# Antibody changes at a charged strand and turn of a cupin protein

How can an antibody fit a surface where opposite charges sit among greasy side chains and exposed backbone? This site on a cupin domain-containing protein from Microbacteriaceae poses that problem, with arginine, glutamate, tyrosine and valine on strands beside a proline-containing turn.

Target sequence: MTELNSHLLDIATAELAPSPAPARIVSGDPTCKEKVIVDTGSLEIGVWEVTPGVFDSVKHDIGEVVQFVSGAGRIEHPDGTVSPIAAGVVVEFLPGWTGTWYIEETTRKLYTIYKTAPAQA

Starting antibody Fv: VH: EVQLQQSGPGLVKPSQTLSLTCAISGDSVSNPFTYWNWIRQSPSRGLEWLGRTLLFLGVVNDYAVSVKSRITINPDTSKNQFSLQLNSVTPEDTAVYYCARDSLIETGTVYLYVLDVWGQGTMVTVSS VL: QAVVTQPASVSGSPGQSITISCTGTSSDLGAGSYISWYQQHPGKAPKLIIYENSERASGISYRFSGSKSGNTASLTISGLQAEDEANYYCSSLYLERSFGGGTKVTVL

Here is the predicted structure of the unmutated complex.
């Protein structure tokens, strides 16, 4: 009988390690922390946290699904719509997405990142 | 009730700087959910968005590509107003200039910005 | 270069319905962009009438309706009245806010 693997983690309070700041900071001095839970090479699940600030973000060859654990702010999408940041909110970023994050209060997310296959010739 | 009152000179010489001010009542220039915009209108180009400013832990500005090298928009929290400066003007900059509030409106699970309050307009002529 | 295009003019008789089109000049504006509509009477500032393709702004008559299909948005004015004579502009928020060239509505 195969035992099931589980990652028993309280994502609201888990200790995170420093990670690189956002590459394109617009306002403030946001800093980031992260803990990777699952990494198969094509799929990554983890916890990420950012302090207040405004920054641009790009999803080149990856998609991302995010559930916000805590925080406040908003995300501006390229189609002109805005998603709120709050506990329980889910946002999906399709590959190629670009947009701007406005972090009002330190924000923590559970994320799932997946890589797309290269475009077929 | 939110109102926008514009002021500034209506005649500017070529190569000079166009400067306009928009005073806000009923809202704050430092409202972190509101962009403050400048838009102009001429017979040849119609309505043209120039740029916007937001105060969110600092000044966040977006400028139209067509004027990005010449434009500056500044909020002034002490006077509750925001300004437009457009450098090196030519007769092609002759237009009616409007300031406008970009209000964030909830639409189901997302929000959308709309220009819901406009200033009265300022005719600016660029002529020698 | 304009991101969206509109006809220069549309006319109708009192009581008729008219439609103003707003077509994206780039495929990126099609399914992924939200369109707003503004009404402007001579000498006045523009006034928001429709946002999110089809939502009427507060206080706007039910005679105004909006829709979007593919790369084209439409503003329809039913029961045309003299006070509807104005210029109408569509606006897109895709990447950078832009306006159409405007449509002059004439009530015959």
């Amino acid at each position: 009988m195969t035992e099931l693997n589980s990652h028993l983690l309280d994502i609201a309070t888990a200790e995170l390690a420093p990670s690189p700041a956002p590459a394109r900071i617009v306002s403030g001095d946001p800093t980031c922390k992260e803990k990777v839970i699952v990494d198969t090479g094509s799929l990554e699940i983890g916890v990420w946290e950012v302090t207040p600030g405004v920054f641009d973000s790009v999803k080149h060859d990856i998609g991302e699904v995010v559930q916000f654990v805590s925080g406040a702010g908003r995300i501006e999408h390229p189609d002109g719509t805005v998603s709120p940041i709050a506990a329980g909110v889910v946002v999906e970023f399709l590959p190629g997405w670009t947009g701007t994050w406005y972090i009002e209060e330190t924000t923590r997310k559970l994320y799932t990142i997946y890589k797309t296959a290269p475009a077929q010739a | 009730e939110v109102q926008l009152q514009q002021s500034g000179p209506g005649l500017v010489k070529p190569s000079q700087t166009l400067s306009l001010t928009c005073a806000i009542s009923g809202d704050s220039v430092s409202n972190p959910f509101t962009y403050w915009n400048w838009i102009r209108q001429s017979p040849s180009r119609g309505l043209e968005w120039l740029g916007r400013t937001l105060l969110f832990l600092g000044v966040v500005n977006d400028y139209a590509v067509s004027v990005k090298s010449r434009i500056t928009i500044n909020p002034d929290t002490s006077k509750n107003q925001f300004s437009l400066q457009l450098n090196s003007v030519t007769p092609e900059d002759t237009a009616v200039y409007y300031c406008a509030r970009d209000s964030l409106i909830e639409t189901g699970t997302v929000y959308l910005y709309v220009l819901d309050v406009w200033g009265q307009g300022t005719m600016v002529t660029v002529s020698s | 270069q304009a991101v969206v295009t509109q006809p220069a003019s549309v006319s109708g008789s009192p009581g008729q319905s008219i439609t103003i089109s707003c077509t994206g000049t780039s495929s990126d504006l099609g399914a992924g962009s939200y369109i707003s509509w503004y009404q402007q009477h001579p000498g006045k500032a523009p006034k928001l009438i429709i946002y999110e393709n089809s939502e009427r702004a507060s206080g706007i008559s039910y005679r105004f309706s909006g829709s979007k299909s593919g790369n084209t948005a439409s503003l329809t004015i039913s029961g045309l009245q003299a006070e509807d004579e104005a210029n109408y502009y569509c606006s897109s928020l895709y990447l950078e806010r832009s306006f159409g060239g405007g449509t002059k509505v004439t009530v015959l």

Residues are numbered sequentially along each chain. Antibody residues carry VH or VL, and the rest belong to the target. All structures and shifts in binding here are computed, not measured. Each round is compared with the reference, the best design so far.

## Round 1: VH Y35K

Problem: What happens when lysine replaces this CDR-H1 tyrosine?

Solution: The design ranks higher and becomes the reference. The tyrosine hydrogen-bonds to E76 and Y102, whereas the lysine forms a salt bridge with E76. VH R52 loses its own bridge to that glutamate, and VL Y94 gains contact with D79. Position 35 may be the better place from which to pair the charge.

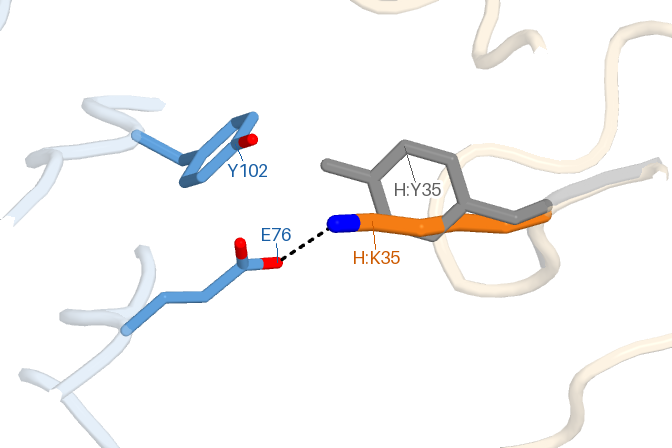
VH Y35K beside E76 and Y102, with the old side chain gray, the new one orange and target residues blue. Here and below, any dashes link polar atoms that lie close in one sampled model; the description keeps to bonds found in a majority of the models.

## Round 2: VH L54F

Problem: How does a phenylalanine fare at this CDR-H2 position?

Solution: It ranks far lower. Both side chains lie against Y102, but VH V60 now loses V26 and V54, and VH Y113 loses its hydrogen bond to R74. The rigid ring probably displaces its neighbours.

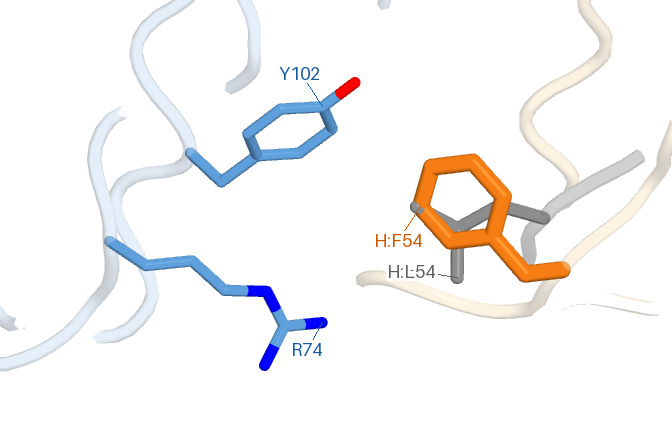
VH L54F with target R74 and Y102.

## Round 3: VL L93F

Problem: What does the same substitution do in CDR-L3?

Solution: The result is a better predicted binder and the new reference. Leucine only grazes the P78–G80 turn, while phenylalanine rests against G80, and VH V60 gains contact with Y102. Glycine leaves its backbone exposed, which plausibly suits a flat ring.

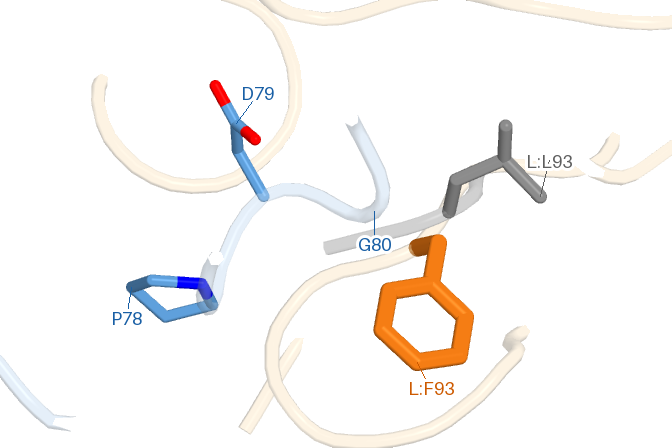
VL L93F with target P78, D79 and G80.

## Round 4: VH Y111F

Problem: Does this CDR-H3 tyrosine need its hydroxyl?

Solution: Removing it is predicted to be harmless, and the reference stays. Either residue contacts V82 and P84 and forms a backbone-to-backbone hydrogen bond with V82. None of this requires the hydroxyl.

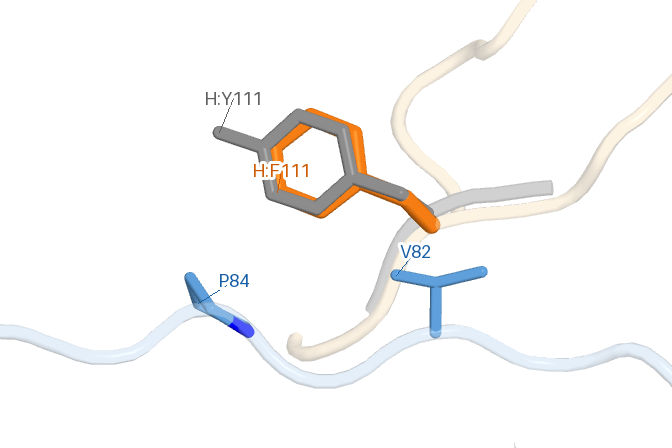
VH Y111F with target V82 and P84.

## Round 5: VL Y94K

Problem: What follows from placing lysine here in CDR-L3?

Solution: The design ranks lower. Tyrosine lies against P78 and D79, but lysine hardly reaches the turn and makes no salt bridge with D79. VL F93 also loses G80, VH V60 loses Y102, and VH L57 loses its backbone hydrogen bond to S27. The ring seems to help seat the wider interface.

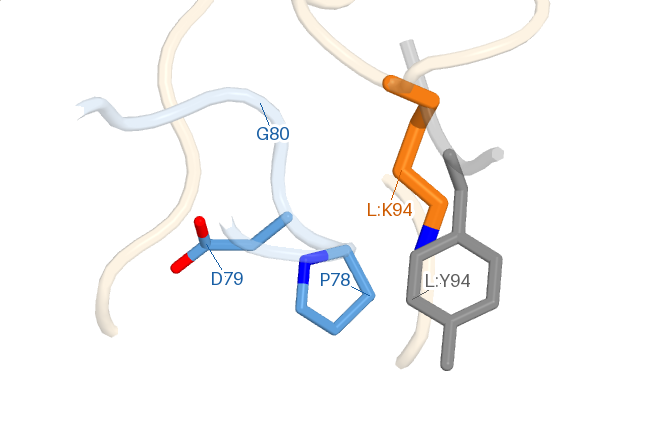
VL Y94K with target P78, D79 and G80.

## Round 6: VH V110G

Problem: What if this CDR-H3 residue loses its side chain?

Solution: The ranking is about level, so the reference stands. Valine contacts T81, whereas glycine only brushes V82 and P84. VL F93 gains contact with D79. The valine appears dispensable.

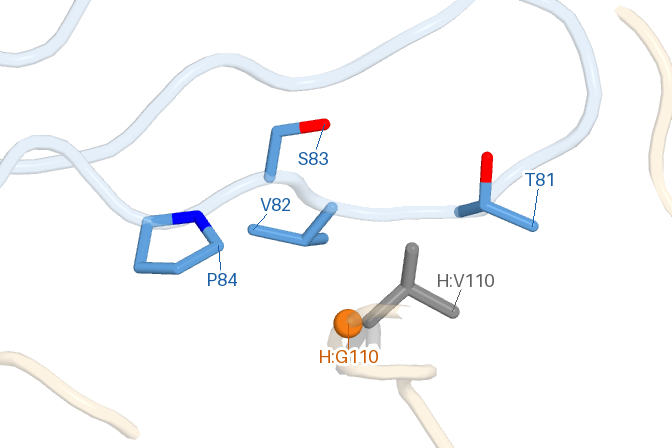
VH V110G with target T81, V82, S83 and P84.

## Round 7: VH V110L

Problem: And if that valine grows into leucine?

Solution: Predicted binding is essentially unchanged, and valine stays. Leucine touches S83 instead of T81. With both smaller and larger residues tolerated, this position probably contributes little.

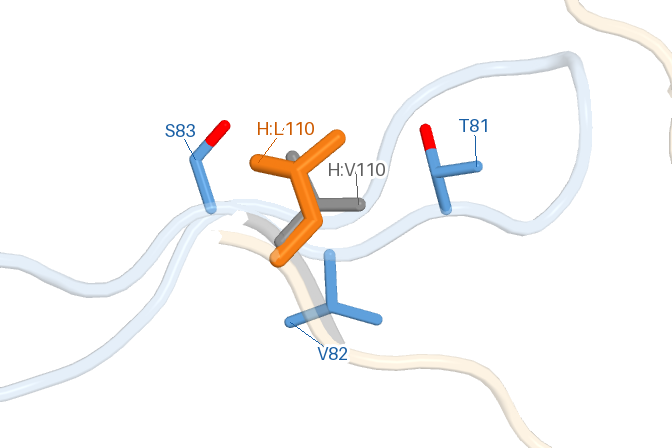
VH V110L with target T81, V82 and S83.

## Round 8: VH V60Y

Problem: How does tyrosine compare with this CDR-H2 valine?

Solution: It gives a poorer predicted binder. Valine meets V26, V54 and Y102, while tyrosine keeps V26 and Y102 but loses V54. A compact side chain may fit this hydrophobic patch more closely.

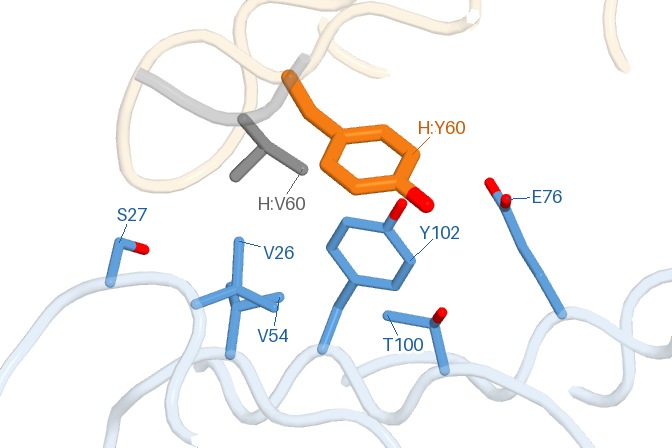
VH V60Y with target V26, S27, V54, E76, T100 and Y102.

## Round 9: VH F56Y

Problem: What does adding a hydroxyl to this CDR-H2 ring do?

Solution: The change is predicted to be helpful and enters the reference. The ring stays against R74 and Y102, and a hydrogen bond replaces simple contact with E104. It gives up V54, I103 and a backbone hydrogen bond to S27.

Nearby, VH L57 moves from P52 to V54 and Y102, and VH F33 meets R74, while VH V60 loses V54 and VH Y113 loses E76. Giving the E104 carboxylate a donor probably helps, though the rearrangement may contribute too.

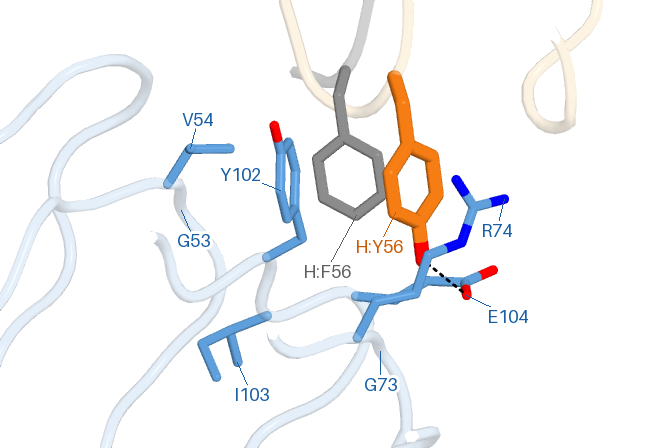
VH F56Y with target G53, V54, G73, R74, Y102, I103 and E104.

## Round 10: VL F93S

Problem: How does a small polar residue do at this CDR-L3 position?

Solution: Serine ranks lower. It hydrogen-bonds to the D79 backbone, but the phenylalanine in the current reference covers P78, D79 and G80. VL L95 also slips from P78 toward G80. The lost coverage apparently outweighs both the new bond and relief of a close approach between the like charges of VH D62 and E76.

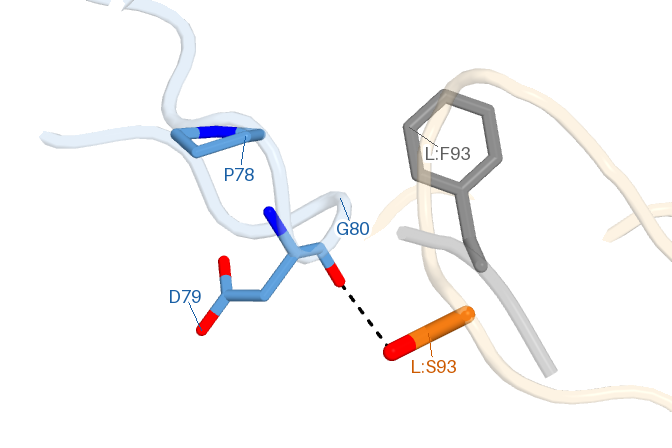
VL F93S with target P78, D79 and G80.

## Round 11: VH L112T

Problem: What is the effect of threonine at this CDR-H3 position?

Solution: The design ranks about the same, leaving the reference in place. Both residues touch T81. VH Y111 loses its packing against V82 and VH Y113 its hydrogen bond to R74, and the contacts do not explain why this costs so little.

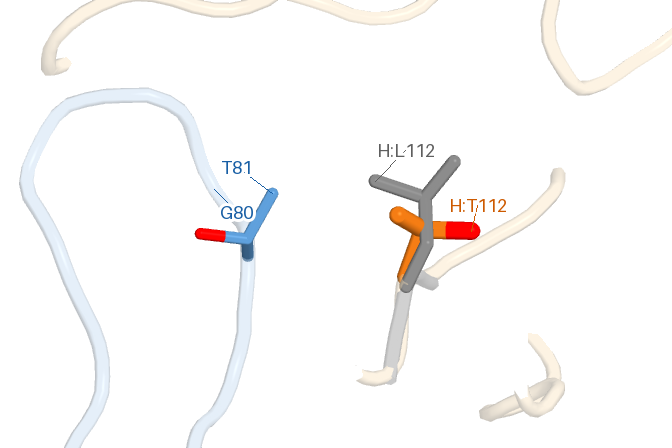
VH L112T with target G80 and T81.

## Round 12: VL F93H

Problem: How does histidine compare with this CDR-L3 phenylalanine?

Solution: The swap is predicted to be harmful. Histidine only skims D79 and G80, and VL L95 again loses P78. The like-charge approach of VH D62 to E76 disappears, but another arises between VH K68 and R24. Taken with leucine and serine, this suggests the turn favors a broad, nonpolar ring.

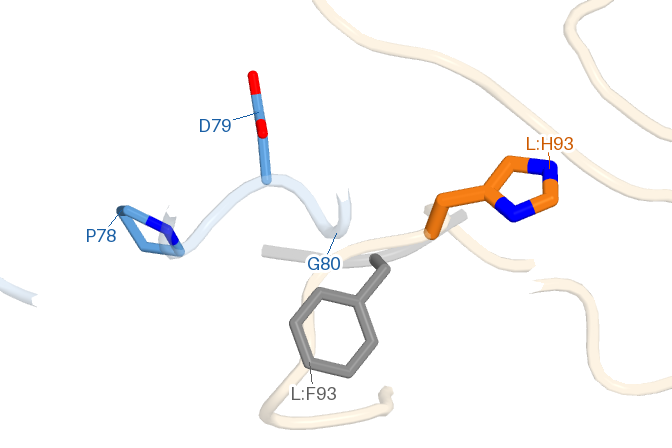
VL F93H with target P78, D79 and G80.

## Round 13: VH F33H

Problem: What does that substitution do in CDR-H1?

Solution: It makes no clear difference to the ranking, and phenylalanine stays. Histidine largely gives up the ring's contact with R74, so that contact seems to matter little.

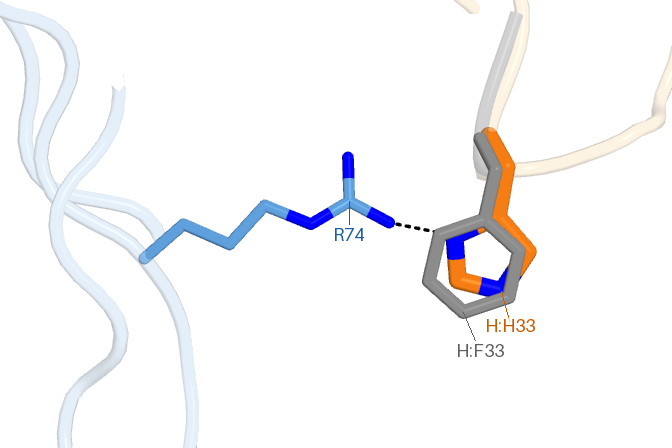
VH F33H with target R74.

## Round 14: VH Y113K

Problem: What happens when this CDR-H3 tyrosine becomes lysine?

Solution: The design is a far poorer predicted binder. Tyrosine hydrogen-bonds to R74 and lies against V82. Lysine trades both for a salt bridge with E76, which VH R52 also bridges again, and VH V110 loses T81.

Since VH K35 already pairs with E76, further positive charge may add little, especially near R74. The R74 bond also disappears harmlessly in round 11, so losing the ring is a likelier cause than losing that bond alone.

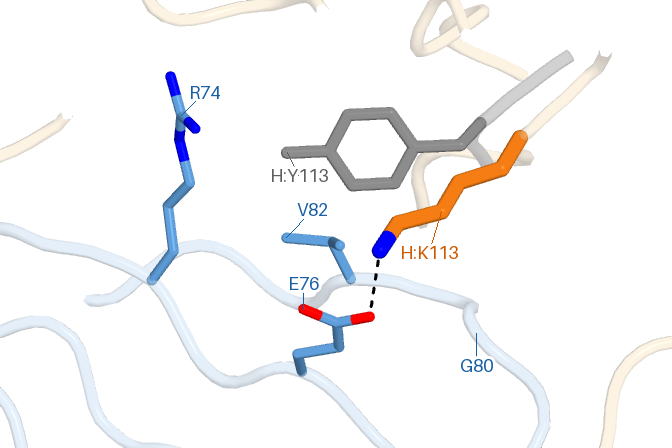
VH Y113K with target R74, E76, G80 and V82.

## The resulting design

The best design carries VH Y35K/F56Y and VL L93F. It ranks far higher than the start, and its interface is predicted with confidence.

Final sequence: VH: EVQLQQSGPGLVKPSQTLSLTCAISGDSVSNPFTKWNWIRQSPSRGLEWLGRTLLYLGVVNDYAVSVKSRITINPDTSKNQFSLQLNSVTPEDTAVYYCARDSLIETGTVYLYVLDVWGQGTMVTVSS VL: QAVVTQPASVSGSPGQSITISCTGTSSDLGAGSYISWYQQHPGKAPKLIIYENSERASGISYRFSGSKSGNTASLTISGLQAEDEANYYCSSFYLERSFGGGTKVTVL

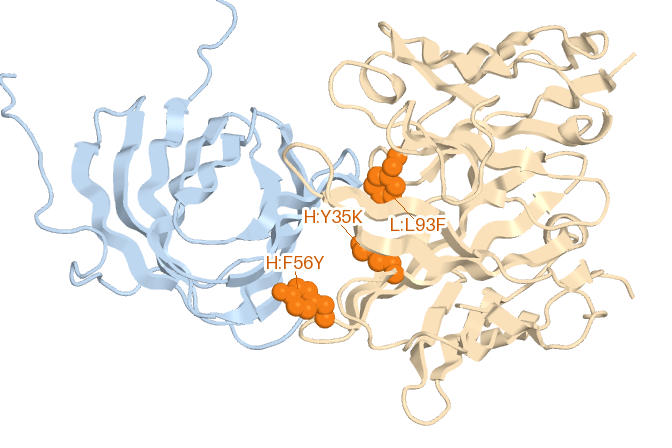
The whole final complex, with the target pale blue, the binder pale orange and side chains that differ from the start as orange spheres.

## What this target wants

The predictions favor a well-placed partner for each glutamate: VH K35 for E76 and the hydroxyl of VH Y56 for E104. They favor aromatic rings at VL 93 and 94 over the P78–G80 turn, with phenylalanine the best tried at 93, and tyrosine at VH 113 between R74 and V82. Near Y102, they prefer the aliphatic VH L54 and V60.

Backbone hydrogen bonds to S27, R74, P78 and V82 complete the modelled interface, while VH 33, 110, 111 and 112 tolerate the changes tried. The changes to avoid are bulky rings at VH 54 or 60, small or polar residues at VL 93, and lysine in place of the rings at VL 94 or VH 113, even with an acidic target residue nearby.